# Substitutions in an antibody Fv against a phosphonate transporter

The target was a phosphonate transporter from Pseudomonadota, possibly a single domain of it: MSDVERDALPFGIVGFPADTTVQVYNATEARLSGLDRASVMGVPFFEAVAQCMNNFMVAQRFEEEPEIDDIVPYVLTLRMRPTKVRLRLLASPETARRYVLIER

The starting Fv, numbered sequentially along each chain: VH: EVQLQQSGAELVKPGASVKLSCKASGYKFTYAYMYWVKQRPGQGPEWIGEIFPYNGYTKFNEKFKSKATLTVDKSSSTAYIQLSSLTSEDSAVYYCSSLFYDGQLGKEFDYWGQGTTLTVSS VL: DVVMTQTPKFLLVSAGDRVTITCKASQSVEGYLAWYQQKPGQSPKLLIYYTSNRYTGVPDRFTGSGYGTDFTFTISAVQAEDLAVYFCQQSYSTPYTFGGGTKLEIK

This is the structural model for those sequences.
Amino acid sequence: MSDVERDALPFGIVGFPADTTVQVYNATEARLSGLDRASVMGVPFFEAVAQCMNNFMVAQRFEEEPEIDDIVPYVLTLRMRPTKVRLRLLASPETARRYVLIER
Amino acid sequence: EVQLQQSGAELVKPGASVKLSCKASGYKFTYAYMYWVKQRPGQGPEWIGEIFPYNGYTKFNEKFKSKATLTVDKSSSTAYIQLSSLTSEDSAVYYCSSLFYDGQLGKEFDYWGQGTTLTVSS
Amino acid sequence: DVVMTQTPKFLLVSAGDRVTITCKASQSVEGYLAWYQQKPGQSPKLLIYYTSNRYTGVPDRFTGSGYGTDFTFTISAVQAEDLAVYFCQQSYSTPYTFGGGTKLEIK
């Protein structure tokens, strides 16, 4: 799926390798989070972009589980914006890039 | 304890430039945005812009884009605002503010420096 | 830019009175509205974020409500220590604009 196709989706997409540095951040997530794509690309996602997910419920799962496809109801709190979301966590041992999909 | 310690009051002449500082302590400086706010007496604050210390990314209120330059020094955990071509309209109190989330406590924190008074006088 | 129109500009009340301050946004800011308190000679302090959430340590006499363009901030029983200027701020879109302020004085 191209960046143009990702940017057209109604939900947010964040993609990162094992070190969590942001490689994918679609236009939908940038608009809804209020964080410009340019400000977050190459930044550690859980430590510096979305610290509200830097816990045992989300970030730690990517460190401990080689395969994830799970939907987690969550309250996303970015820049004082508490928002109920559904997170879809995606990881596979067969691919380097992991994903967090964010449906608001 | 989180602190944002700002530099002292400045008295400058029109046409000059000035650089104001904001030293942060008590949190991870590079992982939190730093905001700058201007407040003239009897008026509401104005958001000038923000800088992300991790990578130096900046975003500005268009009104201030040619007036203000935002920088950081990561080694000293210090943010700076440089104001150029000063006029009497630049006389104000300038605040730094940082917003960050503590993942262990599960809540957000909003901290403000004490403010720096800038007076531009001929 | 989103213009925040705050009313009233000034209130003189007695201790124990109920205070209501309103902010109107020139366009929808959804729930991204905060309220700040600024006491004389001090920097602003956050009281309410995302319309109605009290910041850490803020007494429950301070409340906020609204959505979209119309927002209300209430102090249920004013205390002498509440003497301050109060501002709303939207954080929906940059620049993150503030209201003009409401000066609260207690007789």
């Amino acid at each position: 799926m191209s960046d143009v196709e990702r940017d057209a989706l109604p939900f947010g997409i964040v993609g990162f390798p094992a070190d969590t540095t942001v490689q994918v951040y679609n236009a939908t997530e940038a608009r809804l989070s209020g964080l410009d794509r340019a400000s977050v690309m190459g930044v550690p996602f859980f430590e510096a972009v979305a610290q509200c997910m830097n816990n045992f419920m989300v970030a730690q799962r990517f460190e401990e589980e080689p395969e994830i496809d799970d939907i987690v109801p969550y309250v996303l709190t970015l820049r004082m914006r508490p928002t109920k979301v559904r997170l879809r966590l995606l990881a596979s041992p067969e691919t380097a890039r992991r994903y967090v999909l964010i449906e608001r | 304890e989180v602190q944002l310690q700002q530099s002292g009051a400045e008295l400058v002449k029109p046409g000059a430039s000035v650089k104001l500082s904001c030293k942060a302590s008590g949190y991870k400086f590079t992982y939190a945005y730093m905001y700058w706010v201007k407040q003239r007496p009897g008026q509401g604050p104005e958001w000038i812009g923000e800088i992300f210390p991790y990578n130096g990314y900046t975003k500005f209120n268009e009104k201030f884009k040619s007036k203000a330059t935002l920088t950081v020094d990561k080694s000293s955990s210090t943010a700076y605002i440089q104001l150029s071509s000063l006029t009497s309209e630049d006389s104000a109190v300038y605040y730094c503010s940082s917003l960050f989330y503590d993942g262990q406590l599960g809540k957000e924190f909003d901290y403000w420096g004490q403010g720096t008074t800038l007076t531009v006088s001929s | 830019d989103v213009v925040m129109t705050q009313t009233p500009k000034f209130l003189l009340v007695s201790a124990g009175d109920r205070v209501t301050i309103t902010c109107k946004a020139s366009q929808s800011v959804e729930g991204y509205l905060a309220w700040y308190q600024q006491k004389p000679g001090q920097s602003p302090k956050l009281l309410i974020y995302y319309t109605s959430n009290r910041y850490t340590g803020v007494p429950d006499r301070f409340t906020g409500s609204g959505y979209g363009t119309d927002f209300t901030f209430t102090i249920s029983a004013v205390q002498a220590e509440d003497l301050a200027v109060y501002f709303c701020q939207q954080s929906y879109s940059t620049p993150y604009t503030f209201g003009g302020g409401t000066k609260l004085e207690i007789k």

All structures and binding outcomes here were predicted from modelled interfaces, and none was measured.

Mutant 1. Think of heavy-chain Y35G and N55T with light-chain Y96F as a large downgrade to predicted binding. In the template, then the starting Fv, Y35 and Y96 both hydrogen-bonded to target R79, and N55 to the backbone of target S39. The mutant could not be placed reliably on the target. Removing two hydroxyls around one arginine may have been costly, but the three substitutions could not be separated.

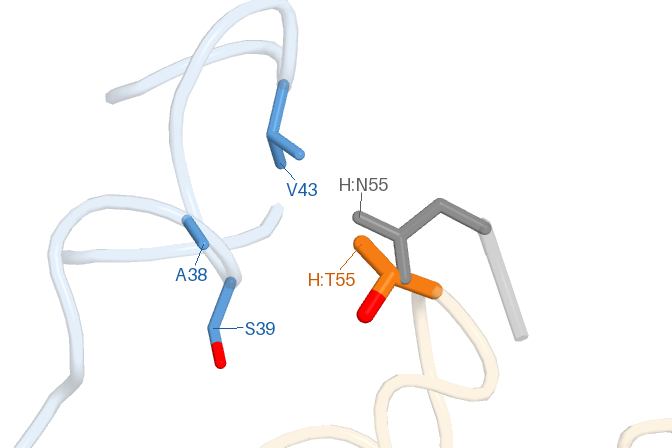
Heavy-chain N55T beside target A38, S39 and V43, with the old side chain gray, the new one orange and target residues blue. Throughout, dashed lines are the polar contacts of just the one model drawn; the description keeps to bonds found in a majority of the models.

Mutant 2. The light-chain E30D mutant was assessed next, and its predicted binding was stronger than the template's. Neither glutamate nor the shorter aspartate held a steady contact with the target from this CDR-L1 position, so the contacts did not explain the gain. This mutant became the template.

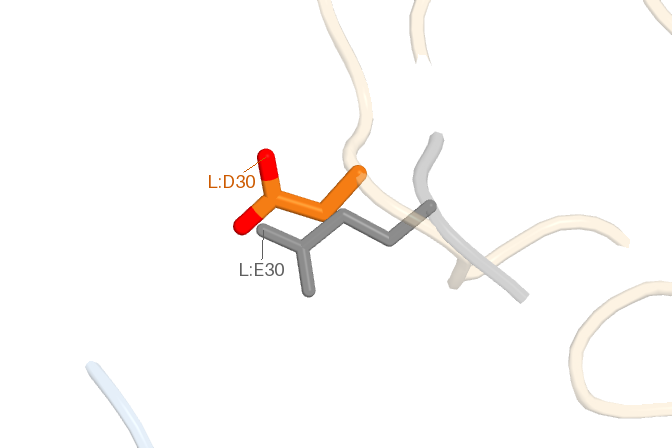
Light-chain E30D, with no target residue near enough to draw.

Mutant 3. When heavy-chain Y101F and light-chain Y49H were introduced, predicted binding declined sharply. In CDR-H3, Y101 had rested against target Q51 and C52, whereas F101 lay against C52 and T77. Framework Y49 had covered target M80 and P82, but the smaller histidine reached only M80. New hydrogen bonds formed to target Q51 and R81, while heavy-chain K59, L99 and E108 each lost some packing. The template was kept.

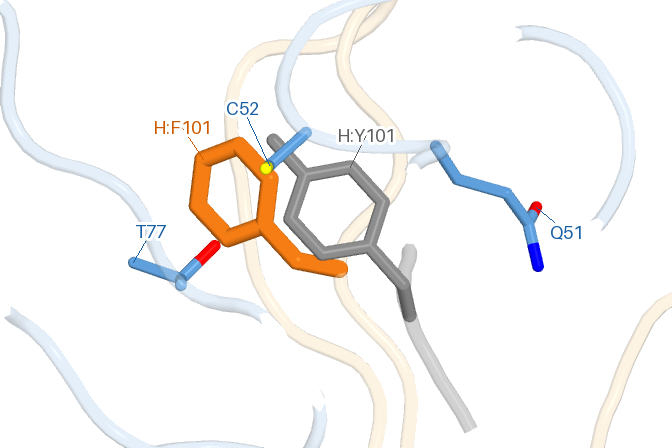
Heavy-chain Y101F with target Q51, C52 and T77.

Mutant 4. Light-chain S91L amounted to a neutral substitution for predicted binding. This CDR-L3 residue hydrogen-bonded to target R81 through its backbone, which probably explains why leucine served as well as serine. Neighbouring light-chain Y92 added a backbone bond to R81 without evident benefit, and the template stayed as it was.

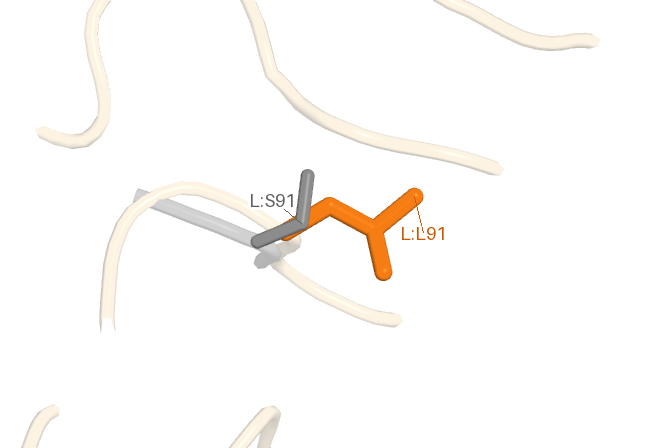
Light-chain S91L, with no target residue within drawing range.

Mutant 5. For heavy-chain Y33W and L99H with light-chain S91L, computed binding was on par with the template's. In CDR-H1, tryptophan kept the tyrosine's contact with target L35 and replaced its hydrogen bond to S39 with packing. H99 lay against target R79 and M80 as leucine had, and L91 kept its backbone bond. Heavy-chain E108 lost its hold on R79, among other shifts. The combination was tolerated but not carried forward.

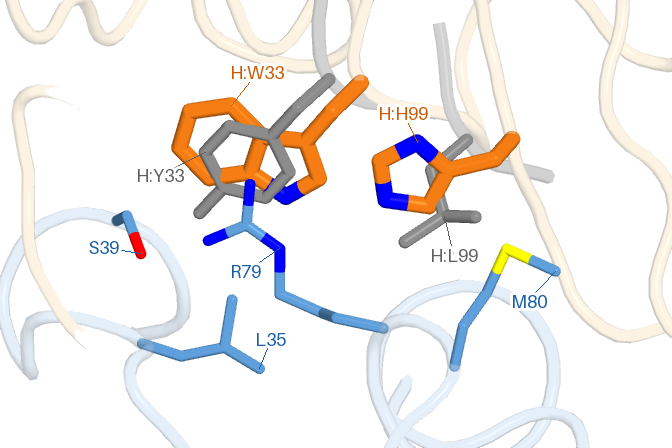
Heavy-chain Y33W and L99H with target L35, S39, R79 and M80.

Mutant 6. When heavy-chain Y101F was introduced alone, predicted binding fell steeply. The ring again exchanged target Q51 for T77, and heavy-chain E108 lost its contacts with target T77 and R79. This substitution was therefore enough for a loss like that of mutant 3. No hydrogen bond had been seen for the tyrosine hydroxyl, but it may have helped seat the ring, and CDR-H3 with it, against the Q51–C52 helix. The template kept Y101.

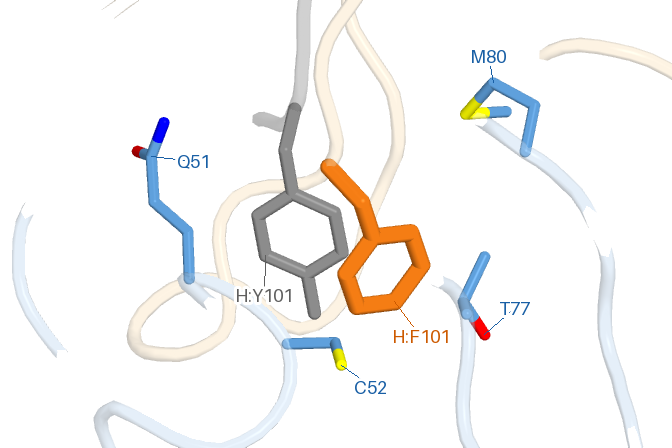
Heavy-chain Y101F with target Q51, C52, T77 and M80.

Mutant 7. Think of heavy-chain Y33W with light-chain Y32N as an upgrade to predicted binding. W33 again presented its broad ring to target L35 and S39. In CDR-L1, Y32 had only leaned on target R81; asparagine kept that contact and added a hydrogen bond, for which its amide oxygen is well suited. That bond was a plausible source of the gain, though neither substitution was tested alone. Both entered the template.

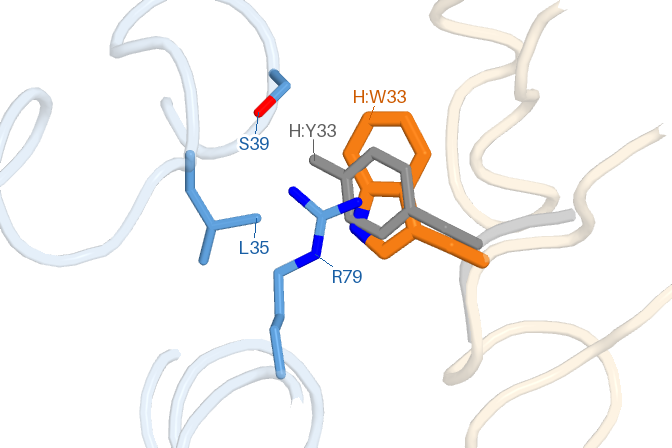
Heavy-chain Y33W with target L35, S39 and R79.

Mutant 8. With heavy-chain E108D and D110L and light-chain N32D, modelled binding was level with the template's. In CDR-H3, E108 had spanned target T77, R79 and M80 and hydrogen-bonded to the backbone of the last two, but the shorter aspartate held only M80. D110 had grazed M80, and leucine made no lasting contact. D32 formed a salt bridge with target R81, which may have offset these losses and those at target E47 and P82. The template was unchanged.

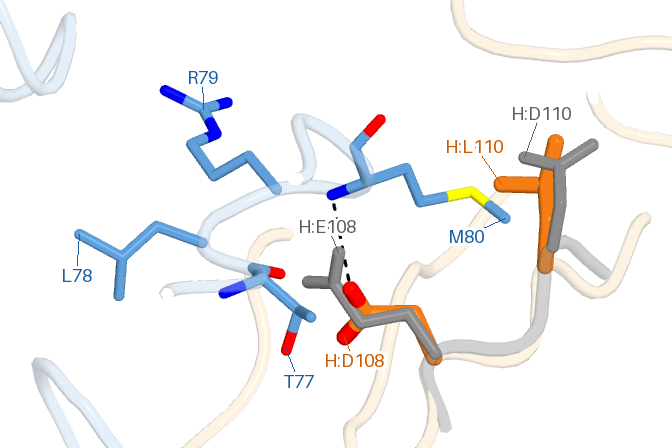
Heavy-chain E108D and D110L with target T77, L78, R79 and M80.

Mutant 9. When heavy-chain G103Q was introduced, predicted binding held steady. Glycine had made no stable contact from this CDR-H3 position, while glutamine reached the backbone of target Q51 with a hydrogen bond, and heavy-chain E108 gained packing against target L78. Such a bond may barely repay the cost of ordering and desolvating a flexible side chain. The mutant was set aside.

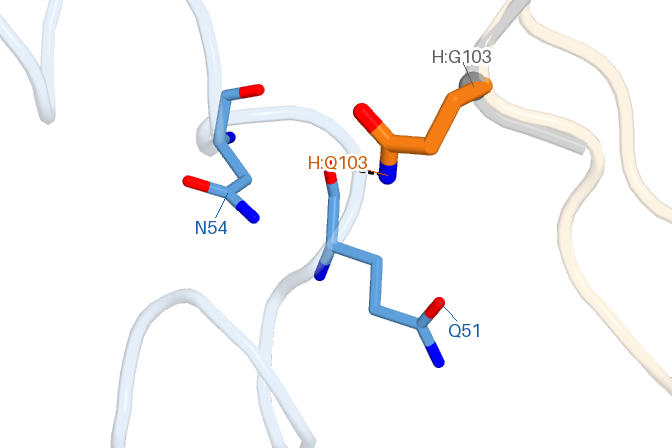
Heavy-chain G103Q with target Q51 and N54.

Mutant 10. Heavy-chain N55Q with light-chain Y49L amounted to a major downgrade to predicted binding. No dependable pose emerged, so the template stood. Glutamine kept the amide with which N55 had bonded to the target S39 backbone, but its extra methylene may have spoiled the geometry. Leucine lacked the flat ring that Y49 had laid over target M80 and P82. Either could have been responsible.

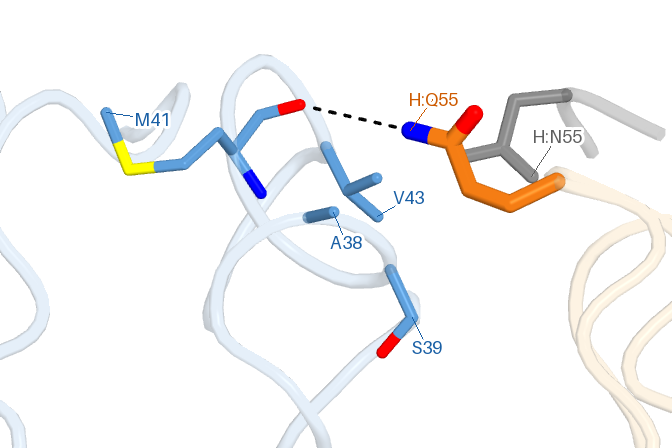
Heavy-chain N55Q with target A38, S39, M41 and V43.

Mutant 11. The mutant carrying heavy-chain Y54D, N55S and Y57V was predicted to bind far more weakly than the template. In CDR-H2, Y54 had covered target V43 and P44, N55 had bonded to the S39 backbone, and Y57 had lain along D36, A38 and S39 while hydrogen-bonding to D36. The mutant found no convincing placement and was dropped. Smaller side chains probably could not cover this surface, and aspartate was a poor chemical match for valine and proline.

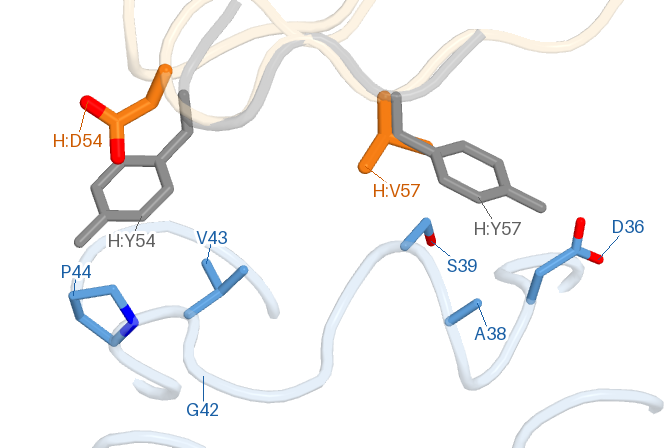
Heavy-chain Y57V and Y54D, overlaid on the template's pose, with target D36, A38, S39, G42, V43 and P44.

Mutant 12. When heavy-chain L105D was introduced, computed binding stayed about the same. Neither residue touched the target consistently, so this CDR-H3 position could presumably accept a charge at little cost. The template kept leucine.

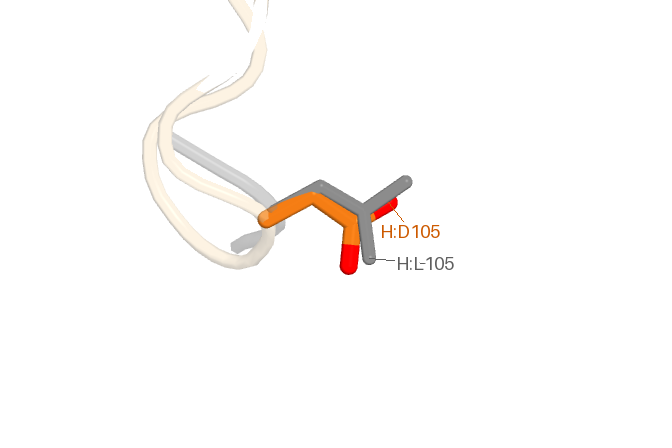
Heavy-chain L105D, with no target residue close enough to show.

Mutant 13. Think of heavy-chain F52V, Y57L and E108I as a severe downgrade to predicted binding. The substitutions removed the ring against target V43, the ring and hydroxyl at target D36, and the carboxylate along the target R79–M80 backbone. Aliphatic side chains could not supply those hydrogen bonds, but without a trustworthy pose the loss could not be apportioned. The template was retained.

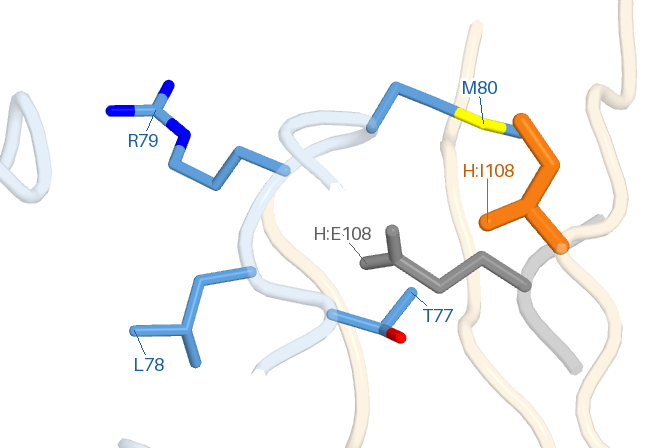
Heavy-chain E108I, overlaid on the template's pose, with target T77, L78, R79 and M80.

Mutant 14. For heavy-chain Y57E, Y101D and E108Y, predicted binding was much weaker than the template's. The complex could not be modelled with confidence. E57 would have brought a negative charge near target D36, D101 lacked the ring that had met target Q51 and C52, and Y108 put bulk where glutamate had bonded to the target backbone. Any of these might have contributed, and none was kept.

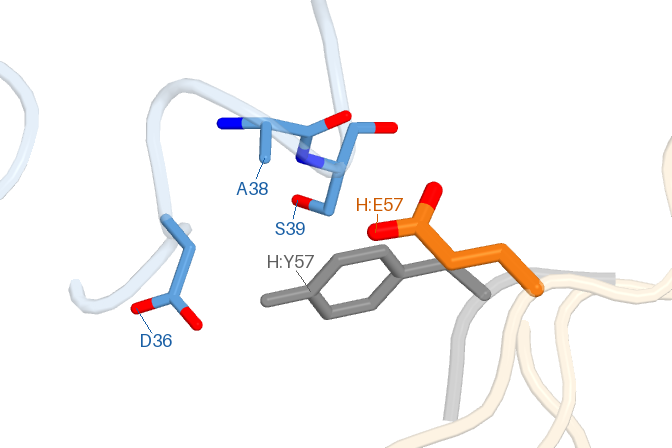
Heavy-chain Y57E, overlaid on the template's pose, with target D36, A38 and S39.

Mutant 15. When heavy-chain G56D, G103Q and D110L were introduced, predicted binding improved. Q103 again bonded to the target Q51 backbone. Position 56 in CDR-H2 made no steady contact before or after, and L110, like the aspartate, only brushed target M80. Heavy-chain E108 gained packing on target L78 but lost it on R79; heavy-chain Y35 lost its bond to R79, and light-chain L46 its contact with M80. G103Q alone had been neutral, as had the earlier mutant containing D110L, so G56D or the combination may have mattered, although the contacts offered no clear reason. This mutant became the template.

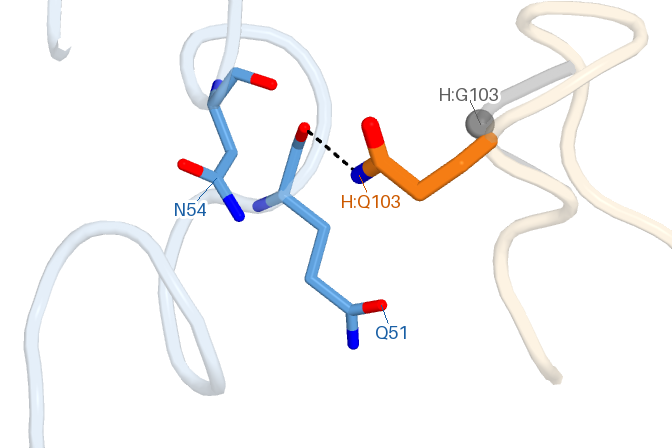
Heavy-chain G103Q with target Q51 and N54.

Mutant 15 was the best design overall, with a confidently modelled interface and far stronger predicted binding than the starting Fv. It carried heavy-chain Y33W, G56D, G103Q and D110L, and light-chain E30D and Y32N.

Its sequence was: VH: EVQLQQSGAELVKPGASVKLSCKASGYKFTYAWMYWVKQRPGQGPEWIGEIFPYNDYTKFNEKFKSKATLTVDKSSSTAYIQLSSLTSEDSAVYYCSSLFYDQQLGKEFLYWGQGTTLTVSS VL: DVVMTQTPKFLLVSAGDRVTITCKASQSVDGNLAWYQQKPGQSPKLLIYYTSNRYTGVPDRFTGSGYGTDFTFTISAVQAEDLAVYFCQQSYSTPYTFGGGTKLEIK

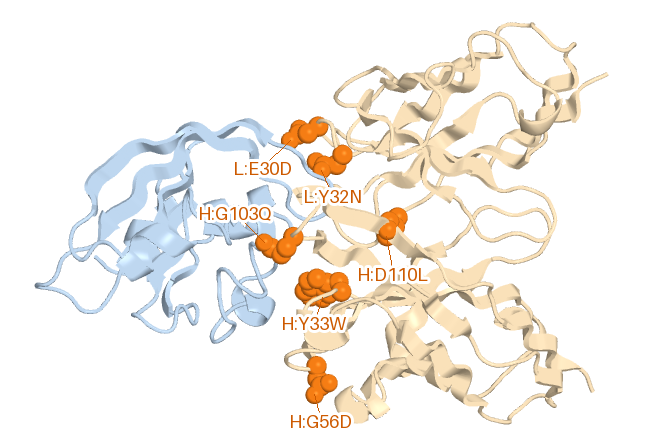
The final complex, with the target pale blue, the binder pale orange and side chains that differ from the start as orange spheres.

On the target's R79–P82 loop, the predictions favored polar partners for the arginines: heavy-chain E50 and light-chain Y96 for R79, and light-chain N32 and the backbone of light-chain residues 91 and 92 for R81. They also favored heavy-chain E108 along that loop's backbone and light-chain Y49 over M80 and P82.

Across target L35 to C52, they favored aromatic cover from heavy-chain Y31, W33, F52, Y54, Y57 and Y101, with heavy-chain N55 bonding to the S39 backbone and K59 pairing with D36. Only for Y101 was the need shown by a single substitution, and there even phenylalanine fell short.

The changes to avoid were removing that hydroxyl and, on the evidence of combined mutants, replacing heavy-chain N55, Y57 or light-chain Y49, or stripping hydrogen-bond partners from several sites at once. Light-chain 91 and heavy-chain 105 tolerated very different side chains, and an added hydrogen bond did not by itself ensure stronger predicted binding.